Shaping a nanobody against a MoaD/ThiS family protein

A lysine on a loop of the target stood out in the starting complex, cradled by acidic side chains and backbone from the nanobody framework. Beside it lay a largely hydrophobic surface of helix and strand, edged with polar residues. The target was a MoaD/ThiS family protein from a Coxiellaceae bacterium.

Target sequence: MGLIMEITFRFNLPLNQILKKDSYSLTLQPGSTLQNAIDKFINTLPDHLQTLFCQNDALIPSFLVYMVNQEKIHYPSEHQLKEHDLITVLSPMAGG

Starting nanobody: EVQLVESGGGLVQAGGSLRLSCVASGIGASLNTMAWYRQPPGNERDWVATITSRKLYYADSVKGRFTVSRDNAKNTLYLQMNSLEPEDTATYYCWDEMRMIWGQGTLVTVSS

Modelled complex:
Amino acid sequence: MGLIMEITFRFNLPLNQILKKDSYSLTLQPGSTLQNAIDKFINTLPDHLQTLFCQNDALIPSFLVYMVNQEKIHYPSEHQLKEHDLITVLSPMAGG
Amino acid sequence: EVQLVESGGGLVQAGGSLRLSCVASGIGASLNTMAWYRQPPGNERDWVATITSRKLYYADSVKGRFTVSRDNAKNTLYLQMNSLEPEDTATYYCWDEMRMIWGQGTLVTVSS
């Protein structure tokens, strides 16, 4: 069984309507970042849903907000995840 | 605030055509990645078509019959529906992906 780390995404309205799920669990190697988890999740999606996370214009940043447990993460590529971390994906529409 | 308003739904016989419109309005309204979804009676909302700046995507069930397009000058998204079938009966919703907002929906009923 090698060393693996399980983490869980959680989705709220309206994103869970688009994804047709409230959560998604996946495994990563220890030392993986939030960005690594996001990329792995994106690869599970059909092409038309990957557009939520990938802008064709590099100058338009993603508006999605990521919480790990209860901490807002500003730089997903710099945030290392821990075993059983819960990643909440938020739309800024409800929170401003 | 930006709002999406769909129109063009109605009753049509099988084999017929309808054109749906979705107008984005409000301060700062502009089109980005947009999509059409539909919710058949008693069912979940299903993806129909997506238009980005570079590509068009269609659900297999509507390929060759439906065409998504837009007029950026009018902030309007379109869905041309041809060769309609009773299973196309649904409330059709416009989706603004960047803003993550839905329109109010427009009902399409296809009679046999």

All structures were computed, and each change in binding reflects a model's judgment of the interface, with nothing measured. Residues are numbered sequentially along each chain, without an antibody scheme. Each design was compared with the best so far, called the template. Every change was made in the nanobody.

The first design made Trp95Phe in CDR3, where tryptophan had rested against the target's Pro14 and Ile18. The change was predicted to improve binding, and this design became the template. Phenylalanine kept both partners, so a smaller ring seemed sufficient for this nonpolar patch. The contacts did not explain the gain, since the nanobody's Glu97 actually lost some hold on the target.

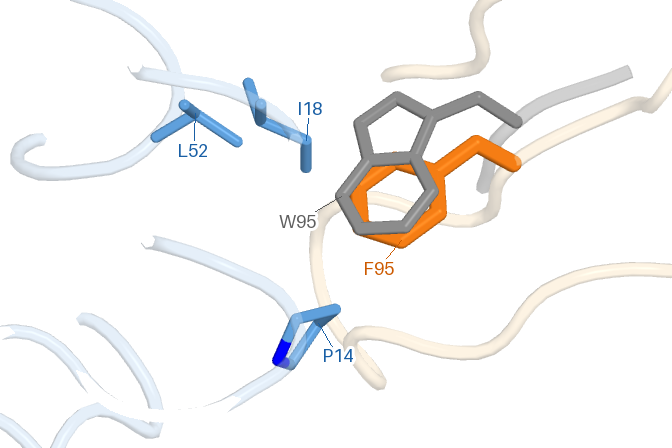
Trp95Phe near target Pro14, Ile18 and Leu52, with the old side chain gray, the new one orange and the target's residues blue. These views use one predicted model apiece and draw its polar contacts as dashes; the discussion ignores those that don't recur across predictions.

Next came Arg54Lys in CDR2 and Arg99Leu in CDR3. Arg54 had formed a salt bridge with target Asp57, while Arg99 grazed target Pro92. Predicted binding was essentially unchanged, and the template stayed. Lys54 merely leaned on Asp57 and Leu99 found no steady partner, suggesting that neither arginine was essential.

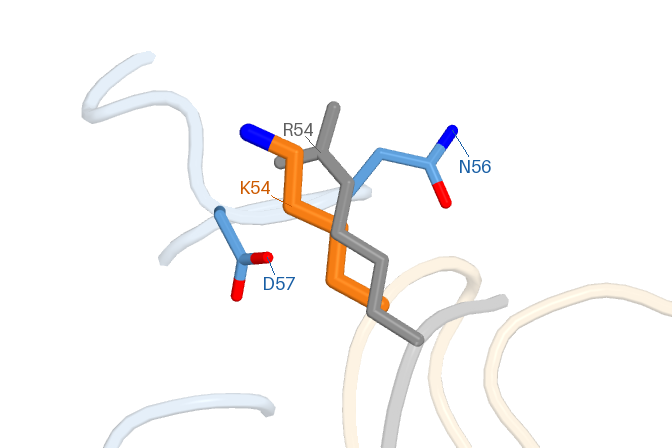
Arg54Lys beside target Asn56 and Asp57.

Design three combined Thr50Pro, Arg54His and Ile101Gln. Besides the arginine's salt bridge, the old residues offered only light touches, Thr50 on target His48 and Ile101 on target Ala94. The set was predicted to impair binding severely, and no reliable pose emerged. Proline may have disturbed the backbone at the base of CDR2, but the three effects could not be separated.

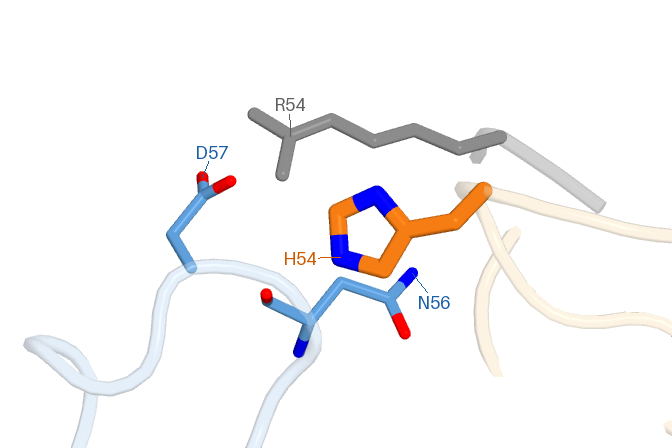
Arg54His, laid onto the template's pose, near target Asn56 and Asp57.

Phe95Trp, Glu97Asp and Met98Asn followed, all in CDR3. On the target, Phe95 had covered Pro14 and Ile18, Glu97 had hydrogen-bonded to Thr51 and lain against Leu52, and Met98 had met Phe63. Together they were predicted to impair binding greatly. The pose shifted, Asp97 kept Thr51 but lost Leu52, and Asn98 made only glancing contacts. The nanobody's Glu44 also lost its salt bridge to the loop lysine, Lys20. Reduced nonpolar contact may have contributed.

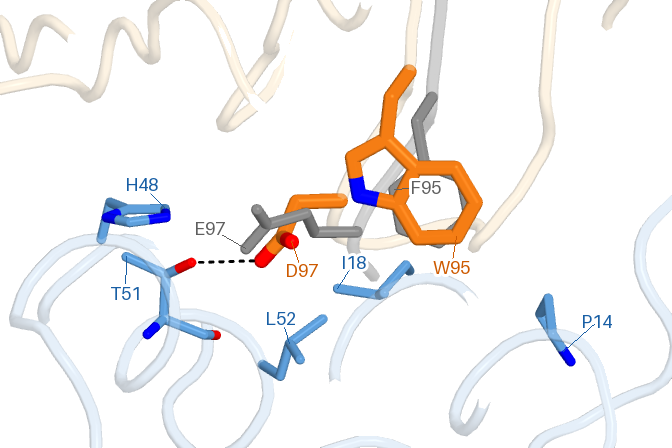
Glu97Asp and Phe95Trp with target Pro14, Ile18, His48, Thr51 and Leu52.

Met100Trp was tried alone, replacing a methionine nestled among target Pro14, Leu15, Leu52, Leu64 and Ser91. The model predicted no real difference in binding, so the change was not kept. Tryptophan retained those neighbors and reached Pro92. This hydrophobic hollow apparently had room for a large ring.

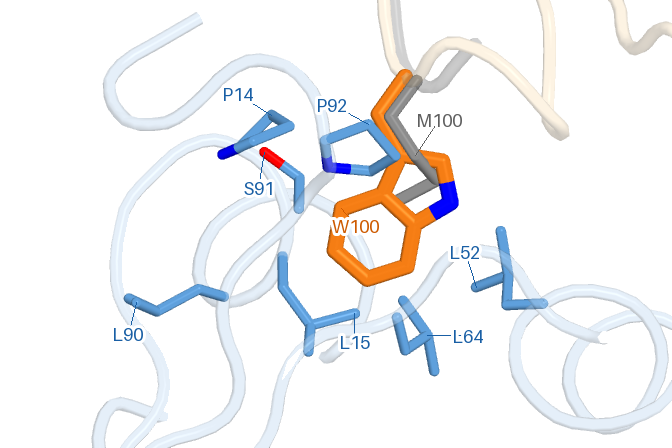
Met100Trp among target Pro14, Leu15, Leu52, Leu64, Leu90, Ser91 and Pro92.

The sixth design carried Thr50Asn, Tyr57Asn and Met100Ile. Thr50 had skimmed target His48, Tyr57 in CDR2 had lain across target Asp47 and His48, and Met100 had occupied the hollow. Binding was predicted to be badly impaired, with no credible pose. Losing tyrosine's broad face or putting a shorter, branched residue in the hollow could each have been costly.

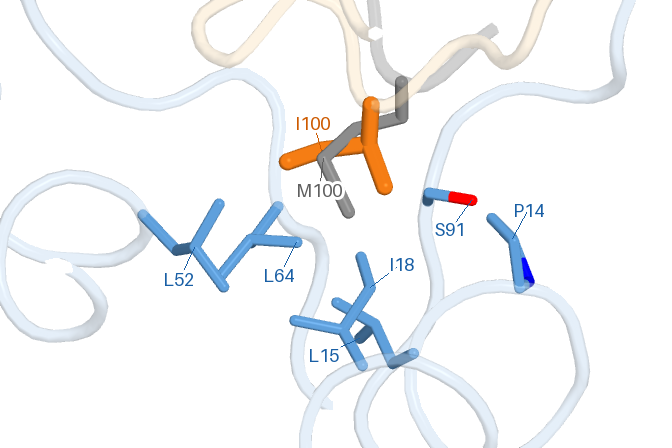
Met100Ile among target Pro14, Leu15, Ile18, Leu52, Leu64 and Ser91.

Thr50Ser, Ser53Pro and Tyr57Glu then altered CDR2. Ser53 had no lasting partner, whereas the other two residues adjoined target His48, with Tyr57 also covering Asp47. This combination was predicted to impair binding. Glu57 still touched His48 but brought its negative charge close to Asp47, making repulsion a plausible cause. Ser50 and Pro53 only brushed the target, and the nanobody's Glu44 and Glu97 lost their polar bonds to Lys20 and Thr51, respectively.

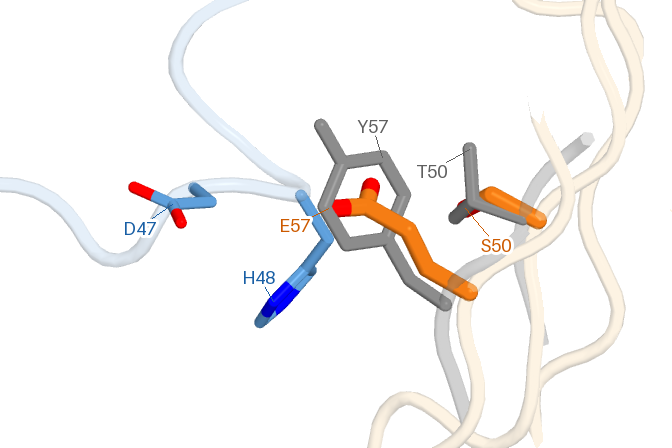
Tyr57Glu and Thr50Ser beside target Asp47 and His48.

Design eight paired Thr52Ile in CDR2 with Ile101Thr in CDR3. Thr52 had lightly touched target Thr51 and Asn56, and Ile101 had grazed Ala94. The pair was predicted to impair binding sharply, and the model could not settle on a pose. Such faint contacts did not explain the loss, though either residue might have supported its loop's shape.

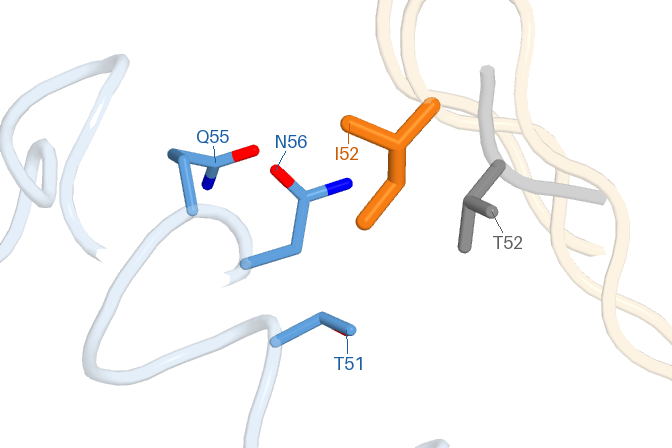
Thr52Ile near target Thr51, Gln55 and Asn56.

Thr50Pro and Ser53Pro were next joined with Phe95Leu. Of the old residues, only Phe95 had substantial contacts, with target Pro14 and Ile18. A large impairment of binding was predicted, again without a trustworthy pose. The prolines may have strained CDR2, or leucine may have covered the patch poorly.

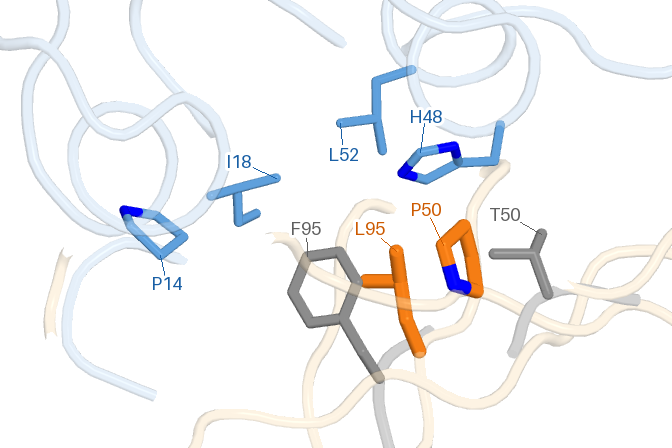
Phe95Leu and Thr50Pro with target Pro14, Ile18, His48 and Leu52.

Glu97Asn by itself replaced the glutamate that bonded to target Thr51 and rested on Leu52. It was predicted to leave binding about the same and was set aside. Asparagine preserved both interactions, implying that a hydrogen bond here did not require a charge.

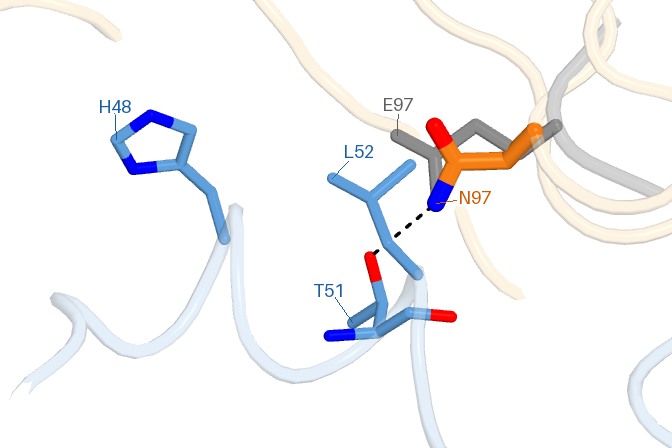
Glu97Asn beside target His48, Thr51 and Leu52.

Ser53Gln lengthened a CDR2 residue that had made no steady contact. Binding was predicted to hold level, leaving the template in place. Glutamine just reached target Asn56 and Asp57, perhaps too loosely to matter.

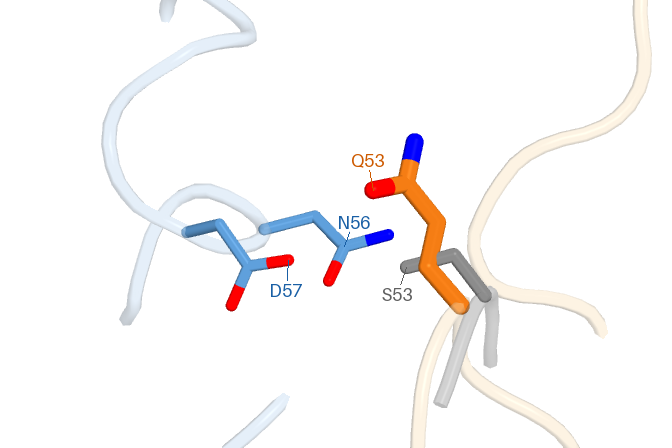
Ser53Gln near target Asn56 and Asp57.

Design twelve made Glu97His and Met98Asn, replacing the partners of target Thr51, Leu52 and Phe63. Neither improvement nor impairment of binding was predicted, and the template stood. His97 kept the glutamate's contacts, while Asn98 traded Phe63 for a hydrogen bond to target Gln55. Since Asn98 was tolerated here, Asp97 became the likelier culprit in design four, though it was never tested alone.

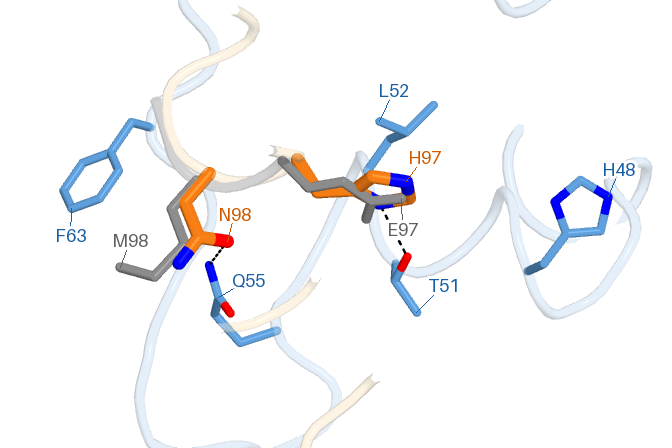
Glu97His and Met98Asn with target His48, Thr51, Leu52, Gln55 and Phe63.

Phe95Ser exchanged the ring on target Pro14 and Ile18 for a small polar side chain. This single change was predicted to impair binding drastically, and no dependable pose remained. Serine presumably left the nonpolar patch uncovered.

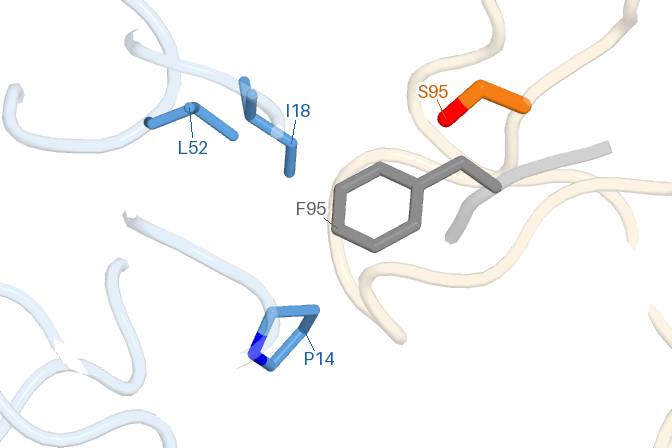
Phe95Ser near target Pro14, Ile18 and Leu52.

Ser53Gln, Glu97Asn and Met100Trp were then combined. Ser53 had been without a partner, Glu97 had held target Thr51 and Leu52, and Met100 had sat in the hollow. The trio was predicted to improve binding and became the template. Asn97 kept its contacts, and Trp100 left Leu52 while reaching the target's strand residues Val89 and Leu90. Target Asp57 gained hydrogen bonds with the nanobody's Gln53, Thr52 and Arg54, although Glu44 let go of Lys20. Each change had been neutral alone, so the gain probably came from CDR2 and CDR3 settling together.

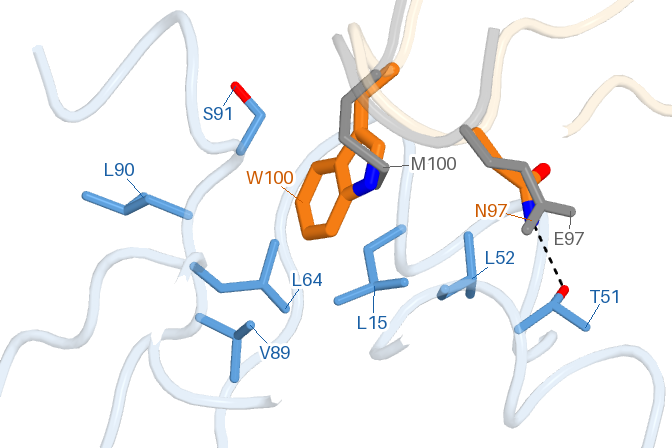
Met100Trp and Glu97Asn with target Leu15, Thr51, Leu52, Leu64, Val89, Leu90 and Ser91.

On this template came Arg54Asn and Phe95Trp. Arg54 had lain against target Asp57 with a backbone hydrogen bond, and Phe95 still covered Pro14 and Ile18. The model predicted improved binding, and both changes were carried forward. Asn54 kept the backbone bond and added a side-chain bond to Asp57, while Gln53 lost its own. Trp95 covered the same patch, and Asn97 gained a bond to the target's Thr51 backbone. The short amide may have suited Asp57, but neither change was isolated. Given the first design, the preferred ring at position 95 may have depended on its surroundings.

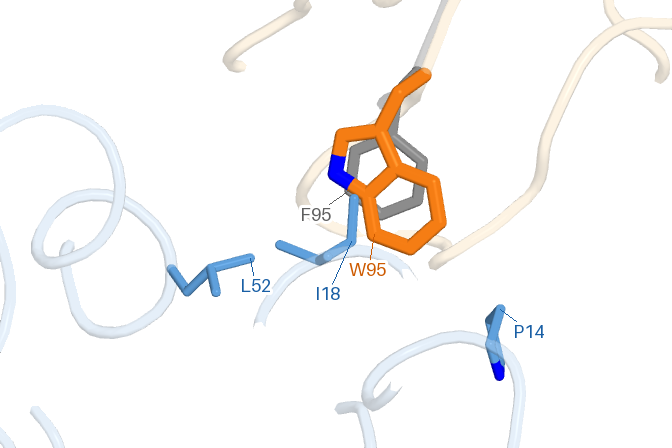
Phe95Trp near target Pro14, Ile18 and Leu52.

Design sixteen introduced Thr50Val and Arg99Tyr. Thr50 had skimmed target His48 and Thr51, and Arg99 had brushed Ser91 and Met93. These changes were predicted to impair binding. Val50 pressed on His48 and Tyr99 on Met93, but Asn97 exchanged its bonds to Thr51 for one to the Leu52 backbone, and the nanobody's Arg45 lost its backbone bond to Lys20. The added packing may have displaced more useful polar contacts.

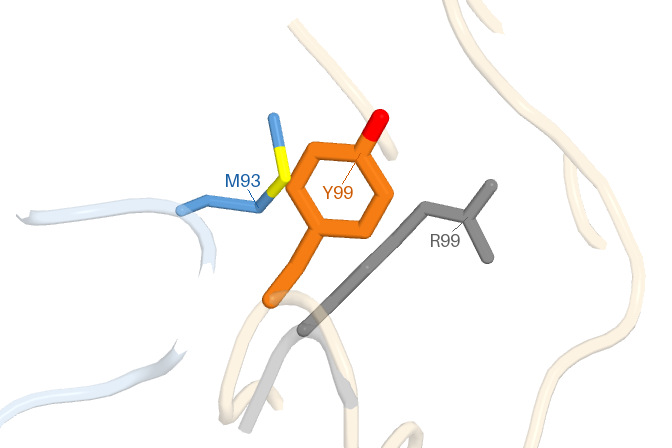
Arg99Tyr beside target Met93.

Asn97His and Trp100Phe replaced the asparagine bonded to target Thr51 and the tryptophan spanning the hollow. Binding was predicted to be heavily impaired. His97 kept a bond to Thr51 but not to its backbone, Phe100 fell short of Val89 and Leu90, and the nanobody's Asn54 lost its backbone bond to Asp57. Histidine had been tolerated earlier, so the smaller ring, or the pairing, may have upset the fit.

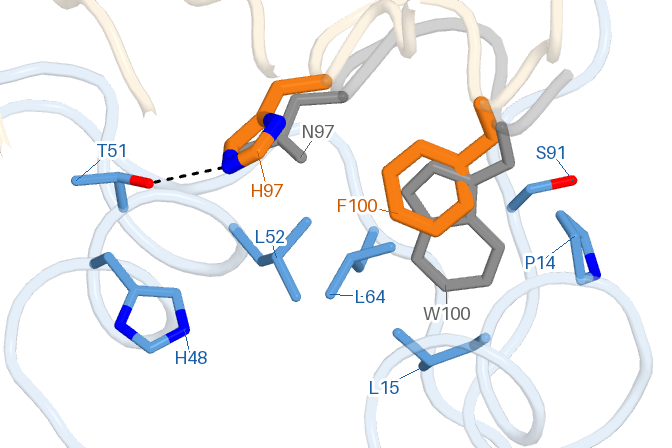
Trp100Phe and Asn97His with target Pro14, Leu15, His48, Thr51, Leu52, Leu64 and Ser91.

The best design overall was the fifteenth, which differed from the start by Ser53Gln, Arg54Asn, Glu97Asn and Met100Trp. Its interface was modelled with confidence, and it was predicted to bind far better than the starting nanobody.

Final nanobody: EVQLVESGGGLVQAGGSLRLSCVASGIGASLNTMAWYRQPPGNERDWVATITQNKLYYADSVKGRFTVSRDNAKNTLYLQMNSLEPEDTATYYCWDNMRWIWGQGTLVTVSS

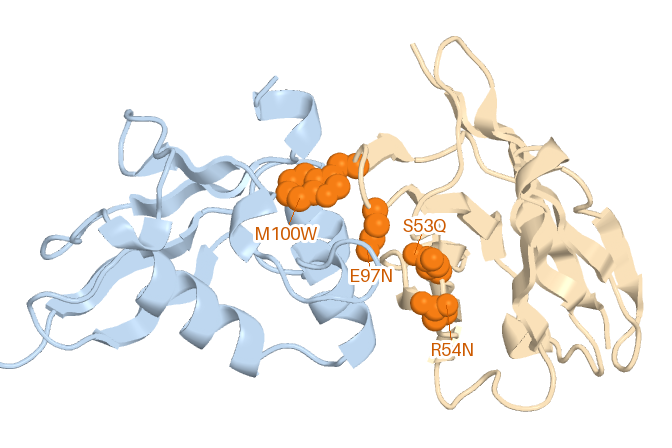
The final complex, with the target pale blue, the nanobody pale orange and side chains that differ from the start as orange spheres.

The predictions favored an aromatic ring at nanobody position 95 over target Pro14 and Ile18, and a large hydrophobic residue at 100, with tryptophan reaching Leu15, Leu64, Val89 and Leu90 in the best combination. They also favored hydrogen-bonding side chains, with Asn97 at target Thr51 and with Thr52 and Asn54 at target Asp57. Around these, the nanobody's Tyr57 and Trp47 lay against target His48, Tyr37 and Trp102 flanked Ile18, and Arg45 and Asp46 held Lys20.

The clearest thing to avoid was a small polar residue at 95. Designs with an acid at nanobody position 57, prolines in CDR2, or replacements of Thr50, Thr52 or Ile101 were also predicted to bind worse, although those changes always came in groups.